# Side-chain replacements in a minibinder against sigma-70 region 4

A phenylalanine projected from a helix near the N terminus of the target, region 4 of sigma-70 from Bacillaceae, toward the second helix of a 78-residue minibinder. The binder's arginine-rich first helix lay across a largely acidic surface, and its second strand paired with a target strand. All structures and binding effects described here were computed, and none was measured.

Target sequence: MSEARDQFARTLYIQSLPEPDRNVYKYIDQIEAELEELALTQNHYLQLLRRQSPIKKAAKHFNMNEKMIYETVQRIESELADCVPELSERLELVEFTDVLKLKGLCDAEDEKKYFVLNRF

Starting binder sequence: MEEDEDGASRRARRRWRRRERREELEELLAAGEITDEEREEYILRLLNEALRNPNAPPTEKGQALMVGGKIVIQFNLN

Predicted structure:
């Protein structure tokens, strides 16, 4: 549970970043996700990351040197370490199915359940 | 060479463990053995994916929708 809340809090924090920082972090995150989809094992994934360096790709994409990209990511990771525990604790998952049915926003016979995440 | 090798390794191991945990939760759900706490964890993971990728196609287990400016997860318990 705590890890899933932490991951959600990380996503919220990253979405709130100023556009330059957000764009750099999300670009690297996307490359890492694409390589994860190709990987067969954790060790294979680590090998792909070493060979296809997301930092180097981001540096080319944003026309920044690699050190600038690295320092940007490290700063963001440090900010996440400081902020995520508190943000994670404040998240509240609320089942919203009955409210939606009462308001007529979904079919009363709908088998699916609906959830909303409150953020502060 | 790679200046953030240790940092990249930490992010990679975290991402891979997240993938393994998701698969474990899906197995528990399919077997009907999931606890309430594990179900809530799985719902949080679906919400996170929806927030990261709002155009992601729906899955058999659920999908994310925008309703009144909020992200809402349809979740199939069957």

Each candidate was made from the baseline, the best design up to that point, and compared with it. All replacements were in the binder.

## The paired strand and the N-terminal region

K70R/N78M altered binder Lys70, on the second strand, and Lys70's distant neighbor along the chain, the terminal Asn78. They grazed target Val116 and Glu111, respectively. The predicted effect was neutral, and the starting design remained the baseline. The arginine settled against Val116 and the methionine found no lasting partner, suggesting that these peripheral contacts mattered little or offset each other.

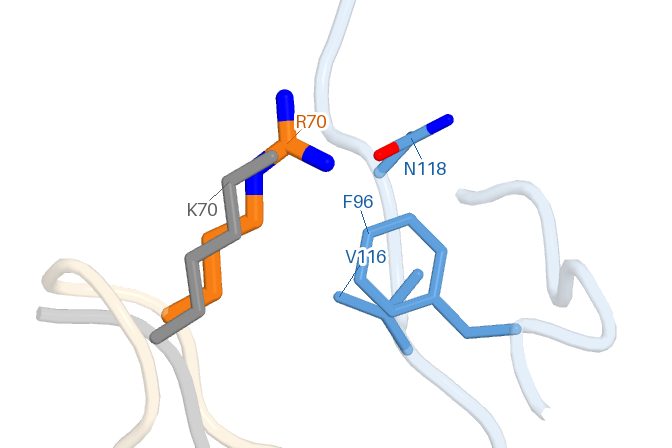
K70R near target Phe96, Val116 and Asn118, with the old side chain in gray, the new one in orange and target residues in blue. In every panel, a dashed line is a polar contact in that particular model; the description keeps to bonds found in a majority of the models.

R11L/F75N replaced first-helix Arg11, which formed a salt bridge with target Glu32 and lay against Glu77, and strand residue Phe75, whose backbone bonded to that of target Lys113. The candidate was expected to be a weaker binder and was dropped. It could not be placed reliably on the target, so its contacts offered no explanation. Losing either the charge or the aromatic ring may have been responsible.

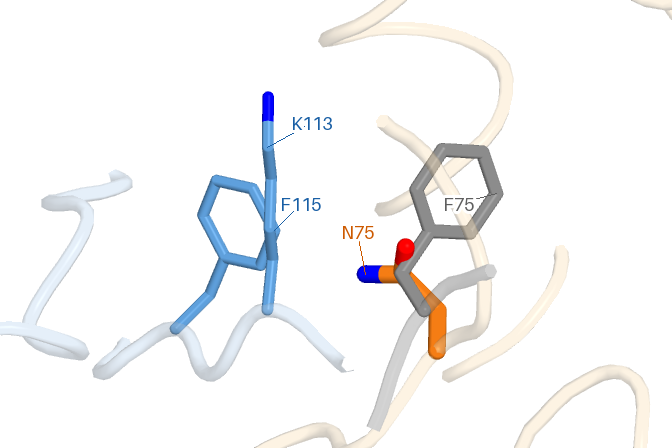
F75N beside target Lys113 and Phe115.

In E2N/A12V, binder loop residue Glu2 had no regular target contact, whereas first-helix Ala12 touched target Tyr45. Predicted binding was essentially unchanged, and neither replacement was kept. The asparagine stayed free, and the valine reached target Leu46 as well as Tyr45. There appeared to be room for a larger side chain, but little reward for filling it.

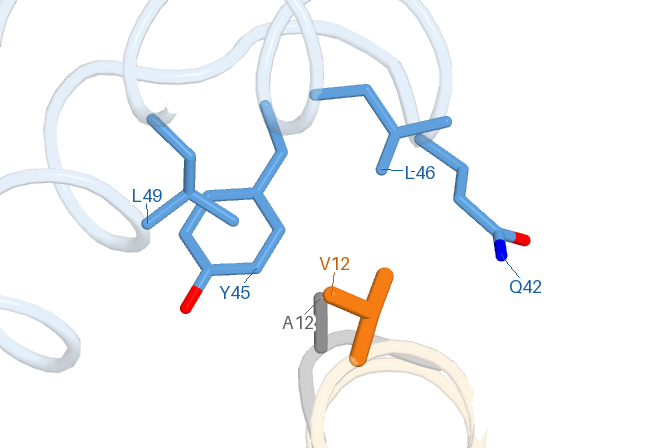
A12V with target Gln42, Tyr45, Leu46 and Leu49.

I73F enlarged binder Ile73, which was hydrogen-bonded to target Phe115 through the paired backbones. The candidate was expected to bind about as well as the baseline, which stood. The new ring met target Phe8 and Phe115 with the pairing intact, so the site apparently tolerated phenylalanine without preferring it.

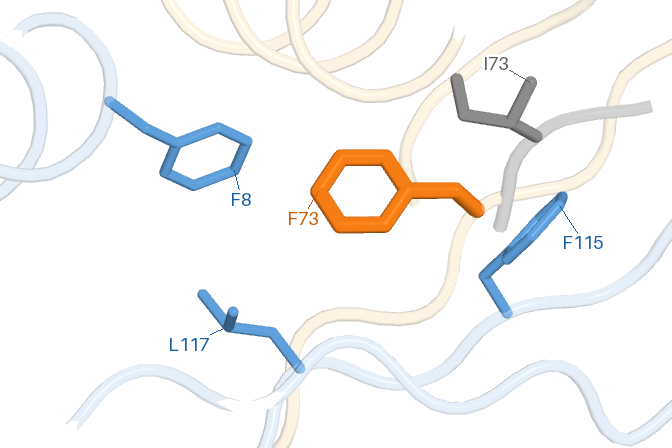
I73F among target Phe8, Phe115 and Leu117.

E2V/L65A changed binder Glu2 and first-strand Leu65, neither of which consistently touched the target. The predicted effect was neutral, and the pair was not retained. Both new side chains also stayed out of the interface, which probably explained the result.

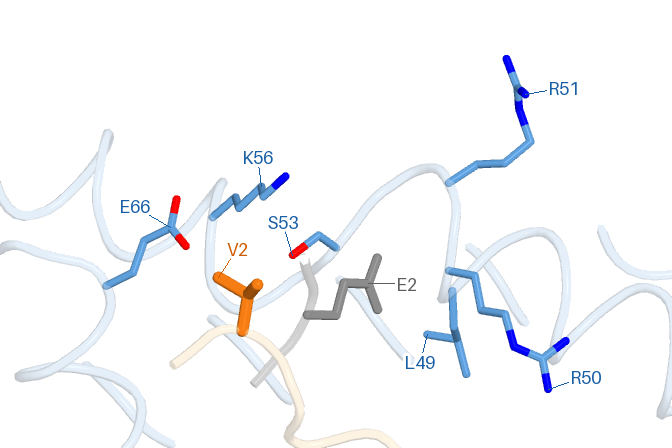
E2V shown with target Leu49, Arg50, Arg51, Ser53, Lys56 and Glu66.

## The faces of the two helices

R18L/E40A removed a charge from each binder helix. Arg18 had rested on target Gln7 and hydrogen-bonded to it, while Glu40 lay against target Met1. The predicted effect was positive, and this candidate became the baseline. The leucine covered target Glu3 and Gln7, the alanine only brushed Met1, and binder Arg17 gained a salt bridge to target Glu3. Leucine may have suited the nonpolar stems of these polar side chains, although the two replacements were not tested separately.

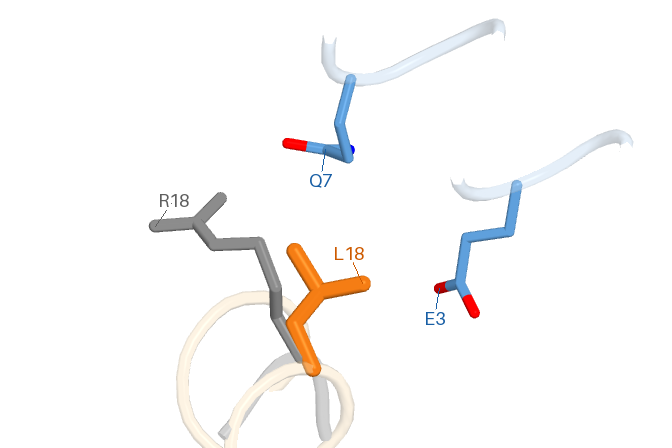
R18L next to target Glu3 and Gln7.

L44W put tryptophan in the second helix, where Leu44 contacted target Ala4, Arg5 and Phe8. Expected to be a stronger binder, the candidate was carried forward. The indole kept those partners and extended to Leu91, Leu93 and Leu117 on the target's strands. It probably filled a hydrophobic recess between helix and sheet that leucine had occupied only in part.

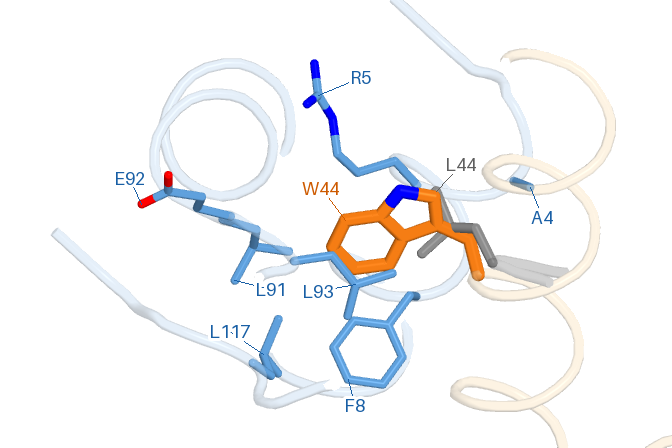
L44W amid target Ala4, Arg5, Phe8, Leu91, Glu92, Leu93 and Leu117.

R15P/L47K again involved both helices. Binder Arg15 formed salt bridges with target Asp29 and Glu32, hydrogen-bonded to Tyr45 and lay along Ala33 and Glu36. Binder Leu47 touched target Phe8 and Leu93. The predicted effect was strongly negative, and the baseline was kept. No dependable bound arrangement emerged. Proline would remove the salt bridges and could distort the helix, while lysine would bring charge to a nonpolar patch, and either could have caused the loss.

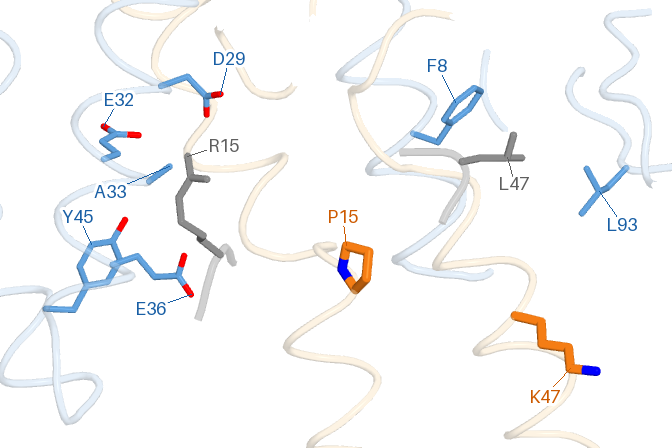
R15P/L47K overlaid on the earlier design's pose, with target Phe8, Asp29, Glu32, Ala33, Glu36, Tyr45 and Leu93.

E3M/R11Y replaced binder Glu3, a loop residue that skimmed target Tyr70, and binder Arg11, now salt-bridged to target Glu32 and Glu77. A weaker binder was expected, and the pair was set aside. The methionine rested on target Ile55 and Tyr70. The new tyrosine touched target Glu32 but could not form salt bridges, and binder Arg15 also lost its bridge to that glutamate. Together with the R11L candidate, this suggested a preference for positive charge at position 11, though neither candidate isolated it.

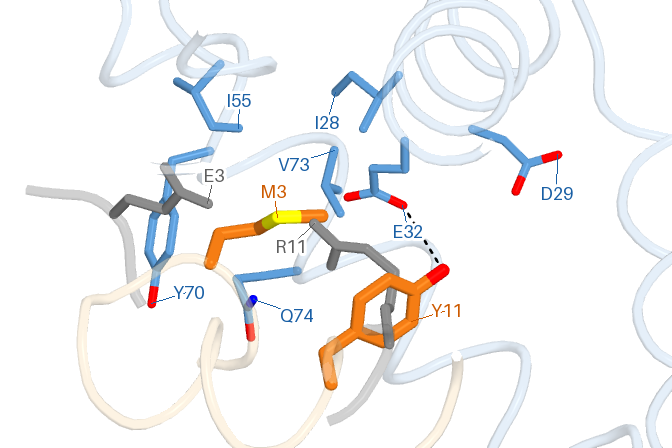
E3M/R11Y with target Ile28, Asp29, Glu32, Ile55, Tyr70, Val73 and Gln74.

R45L/L47S changed second-helix Arg45, which lay on target Ala4, and Leu47, which contacted target Phe8 and Leu93. The predicted effect was positive, and both replacements entered the baseline. The new leucine still met Ala4, the serine retained only Phe8, and binder Trp44 added target Glu92. Leucine may have better matched the alanine's methyl group, or serine may have given the tryptophan room. Neither could be credited alone.

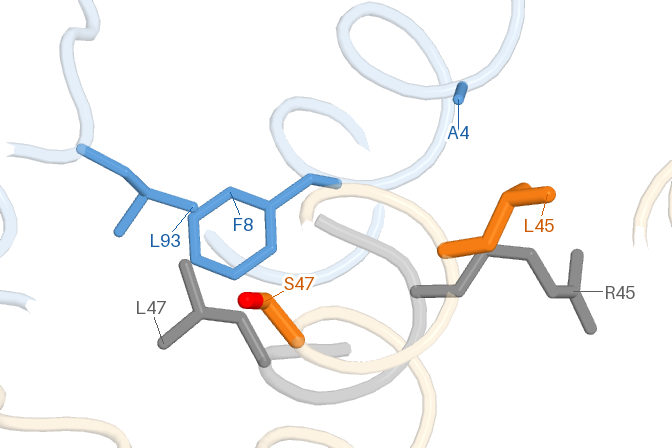
R45L/L47S near target Ala4, Phe8 and Leu93.

N48A shortened second-helix Asn48, which sat against target Gln7 and Phe8 and hydrogen-bonded to Thr11. This candidate was expected to be a stronger binder and took over as the baseline. Alanine gave up the hydrogen bond but kept the packing. Elsewhere, binder Pro54 and Met66 reached target Gln15, and binder Arg52 bonded to target Gln30. A small, helix-favoring residue plausibly let the surfaces fit more closely.

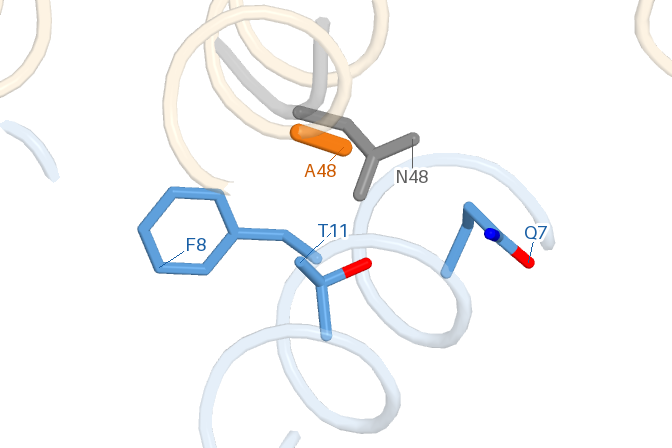
N48A facing target Gln7, Phe8 and Thr11.

## The helix and strand around target Phe8

L45V/I73W altered binder Leu45, on target Ala4, and binder Ile73, which now touched target Phe8 while pairing with Phe115. The predicted effect was large and negative, so neither replacement was kept. Valine scarcely reached Ala4. Tryptophan preserved the pairing and spread over target Phe8, Leu93, Phe115, Val116 and Leu117, but binder Arg15 lost its salt bridge to target Glu32. The indole may have crowded the recess used by binder Trp44, although the shorter valine could also have contributed.

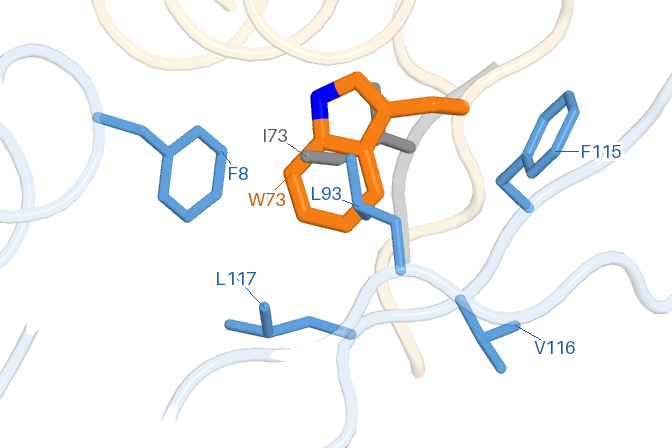
I73W against target Phe8, Leu93, Phe115, Val116 and Leu117.

L45F/L51F introduced aromatic rings into the second helix. Leu45 contacted target Ala4, while Leu51 nestled among target Phe8, Thr11 and Leu12, its backbone hydrogen-bonded to Gln15. The candidate was expected to be a much weaker binder and was discarded. Both rings retained these contacts, and Phe51 also leaned on target Gln15, which binder Met66 no longer touched. Excess bulk was a possible cause, but the contacts did not clearly explain so large a loss.

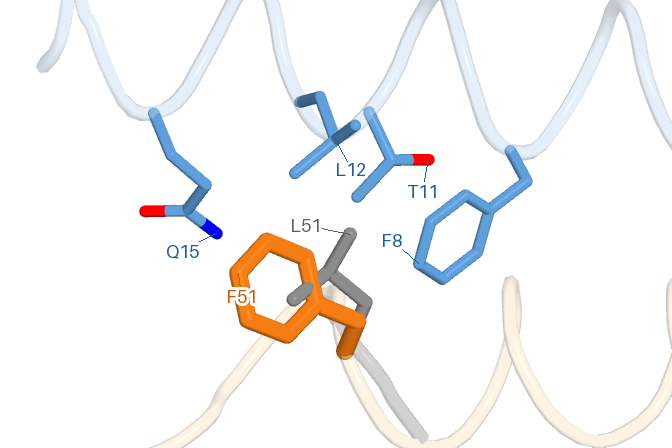
L51F beside target Phe8, Thr11, Leu12 and Gln15.

L51I changed only the branching of the binder side chain lying on target Phe8, Thr11 and Leu12. Its predicted effect was negative, and leucine stayed. Isoleucine had the same partners, but binder Trp44 lost target Leu117 and binder Pro54 lost target Gln15. Branching next to the backbone may have subtly altered how the helix was seated.

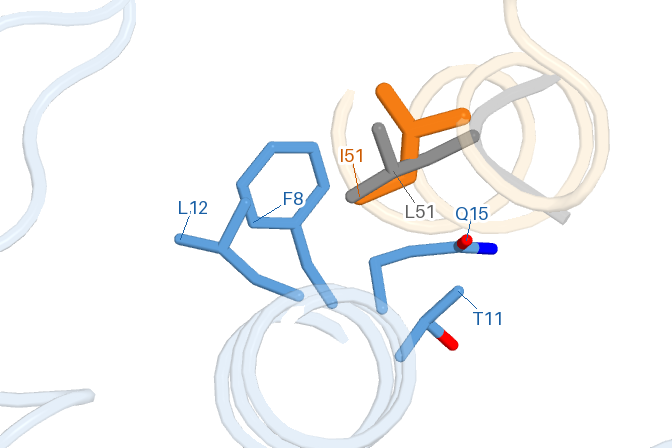
L51I with target Phe8, Thr11, Leu12 and Gln15.

E2A/A48I replaced the binder's unengaged Glu2 together with Ala48, which touched target Gln7 and Phe8. The result was expected to be a weaker binder, leaving the baseline in place. Position 2 remained free. Isoleucine added target Ala4, but the links from binder Arg52 to target Gln30 and from binder Arg15 to target Glu32 disappeared. Since earlier candidates altering Glu2 had been neutral, bulk at position 48 was the likelier cause.

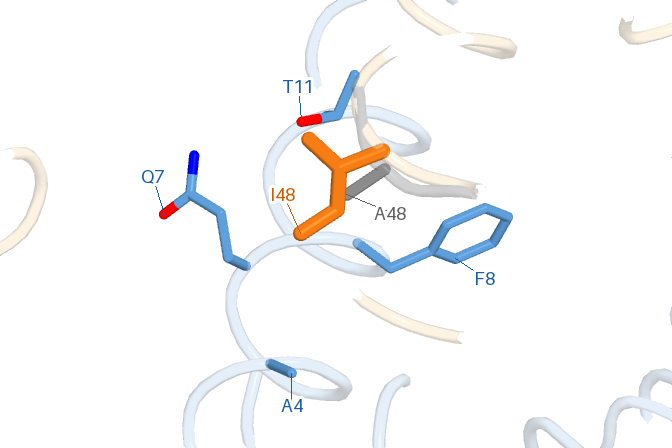
A48I near target Ala4, Gln7, Phe8 and Thr11.

R19L/L51A replaced first-helix Arg19, which held target Glu36 through a salt bridge and a hydrogen bond to its backbone, and trimmed Leu51 where it met target Phe8, Thr11 and Leu12. The predicted effect was sharply negative, and the pair was rejected. The new leucine touched Glu36 without either polar bond, and the alanine no longer reached Thr11 or Leu12. Both losses probably mattered, in unknown proportion.

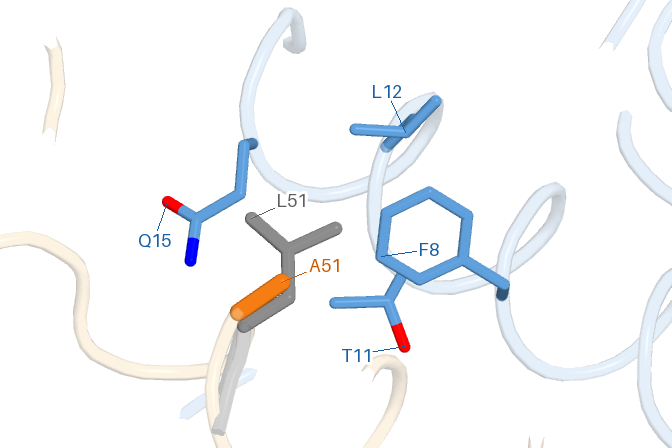
L51A opposite target Phe8, Thr11, Leu12 and Gln15.

I73A cut back the binder strand residue that contacted target Phe8 and paired with Phe115. A far weaker binder was expected, and isoleucine was retained. The backbone hydrogen bond survived, but contact with Phe8 was lost, and binder Pro54 and Met66 left target Gln15. Strand pairing thus seemed insufficient without a substantial hydrophobic side chain here.

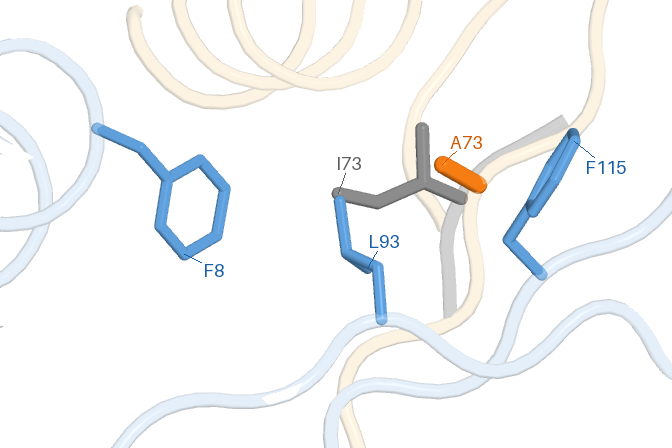
I73A with target Phe8, Leu93 and Phe115.

## The interface as a whole

The best design carried R18L/E40A/L44W/R45L/L47S/N48A. It was expected to be a much stronger binder than the starting design, and its interface was modelled with confidence.

Final binder sequence: MEEDEDGASRRARRRWRLRERREELEELLAAGEITDEERAEYIWLLSAEALRNPNAPPTEKGQALMVGGKIVIQFNLN

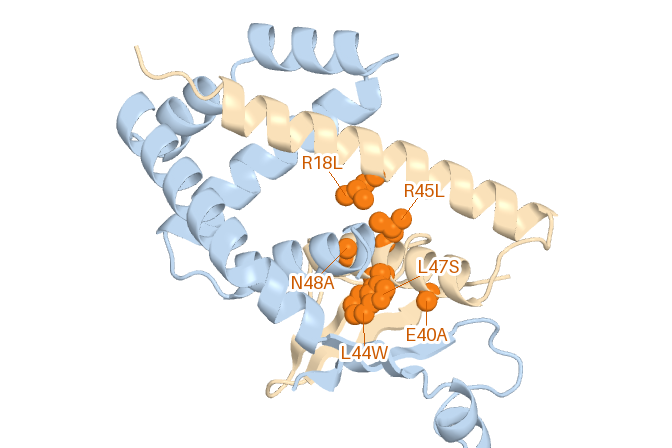
The final complex, with the target in pale blue, the binder in pale orange and side chains that differ from the start as orange spheres.

The predictions favored a closely fitted hydrophobic cluster around target Phe8. On the binder, this meant tryptophan at position 44 to reach the target's strand leucines, a small alanine at 48, and leucine at 51, where even its isomer fared worse. Position 73 called for backbone pairing and a hydrophobic side chain such as isoleucine, with phenylalanine tolerated in the starting design. Leu18 with Ala40, and Leu45 with Ser47, were supported only as pairs.

Along the target's acidic surface, the predictions favored keeping binder Arg11, Arg15 and Arg19, although each was replaced only alongside another residue. Binder Trp16 also packed broadly there but was never varied. The results argued against alanine at 73 and isoleucine at 51 and, less directly, against proline in the first helix, lysine at 47, bulk at 48, a larger or smaller residue at 51, and tryptophan at 73. Matching side-chain shape and charge to the site served predicted binding better than simply adding contacts.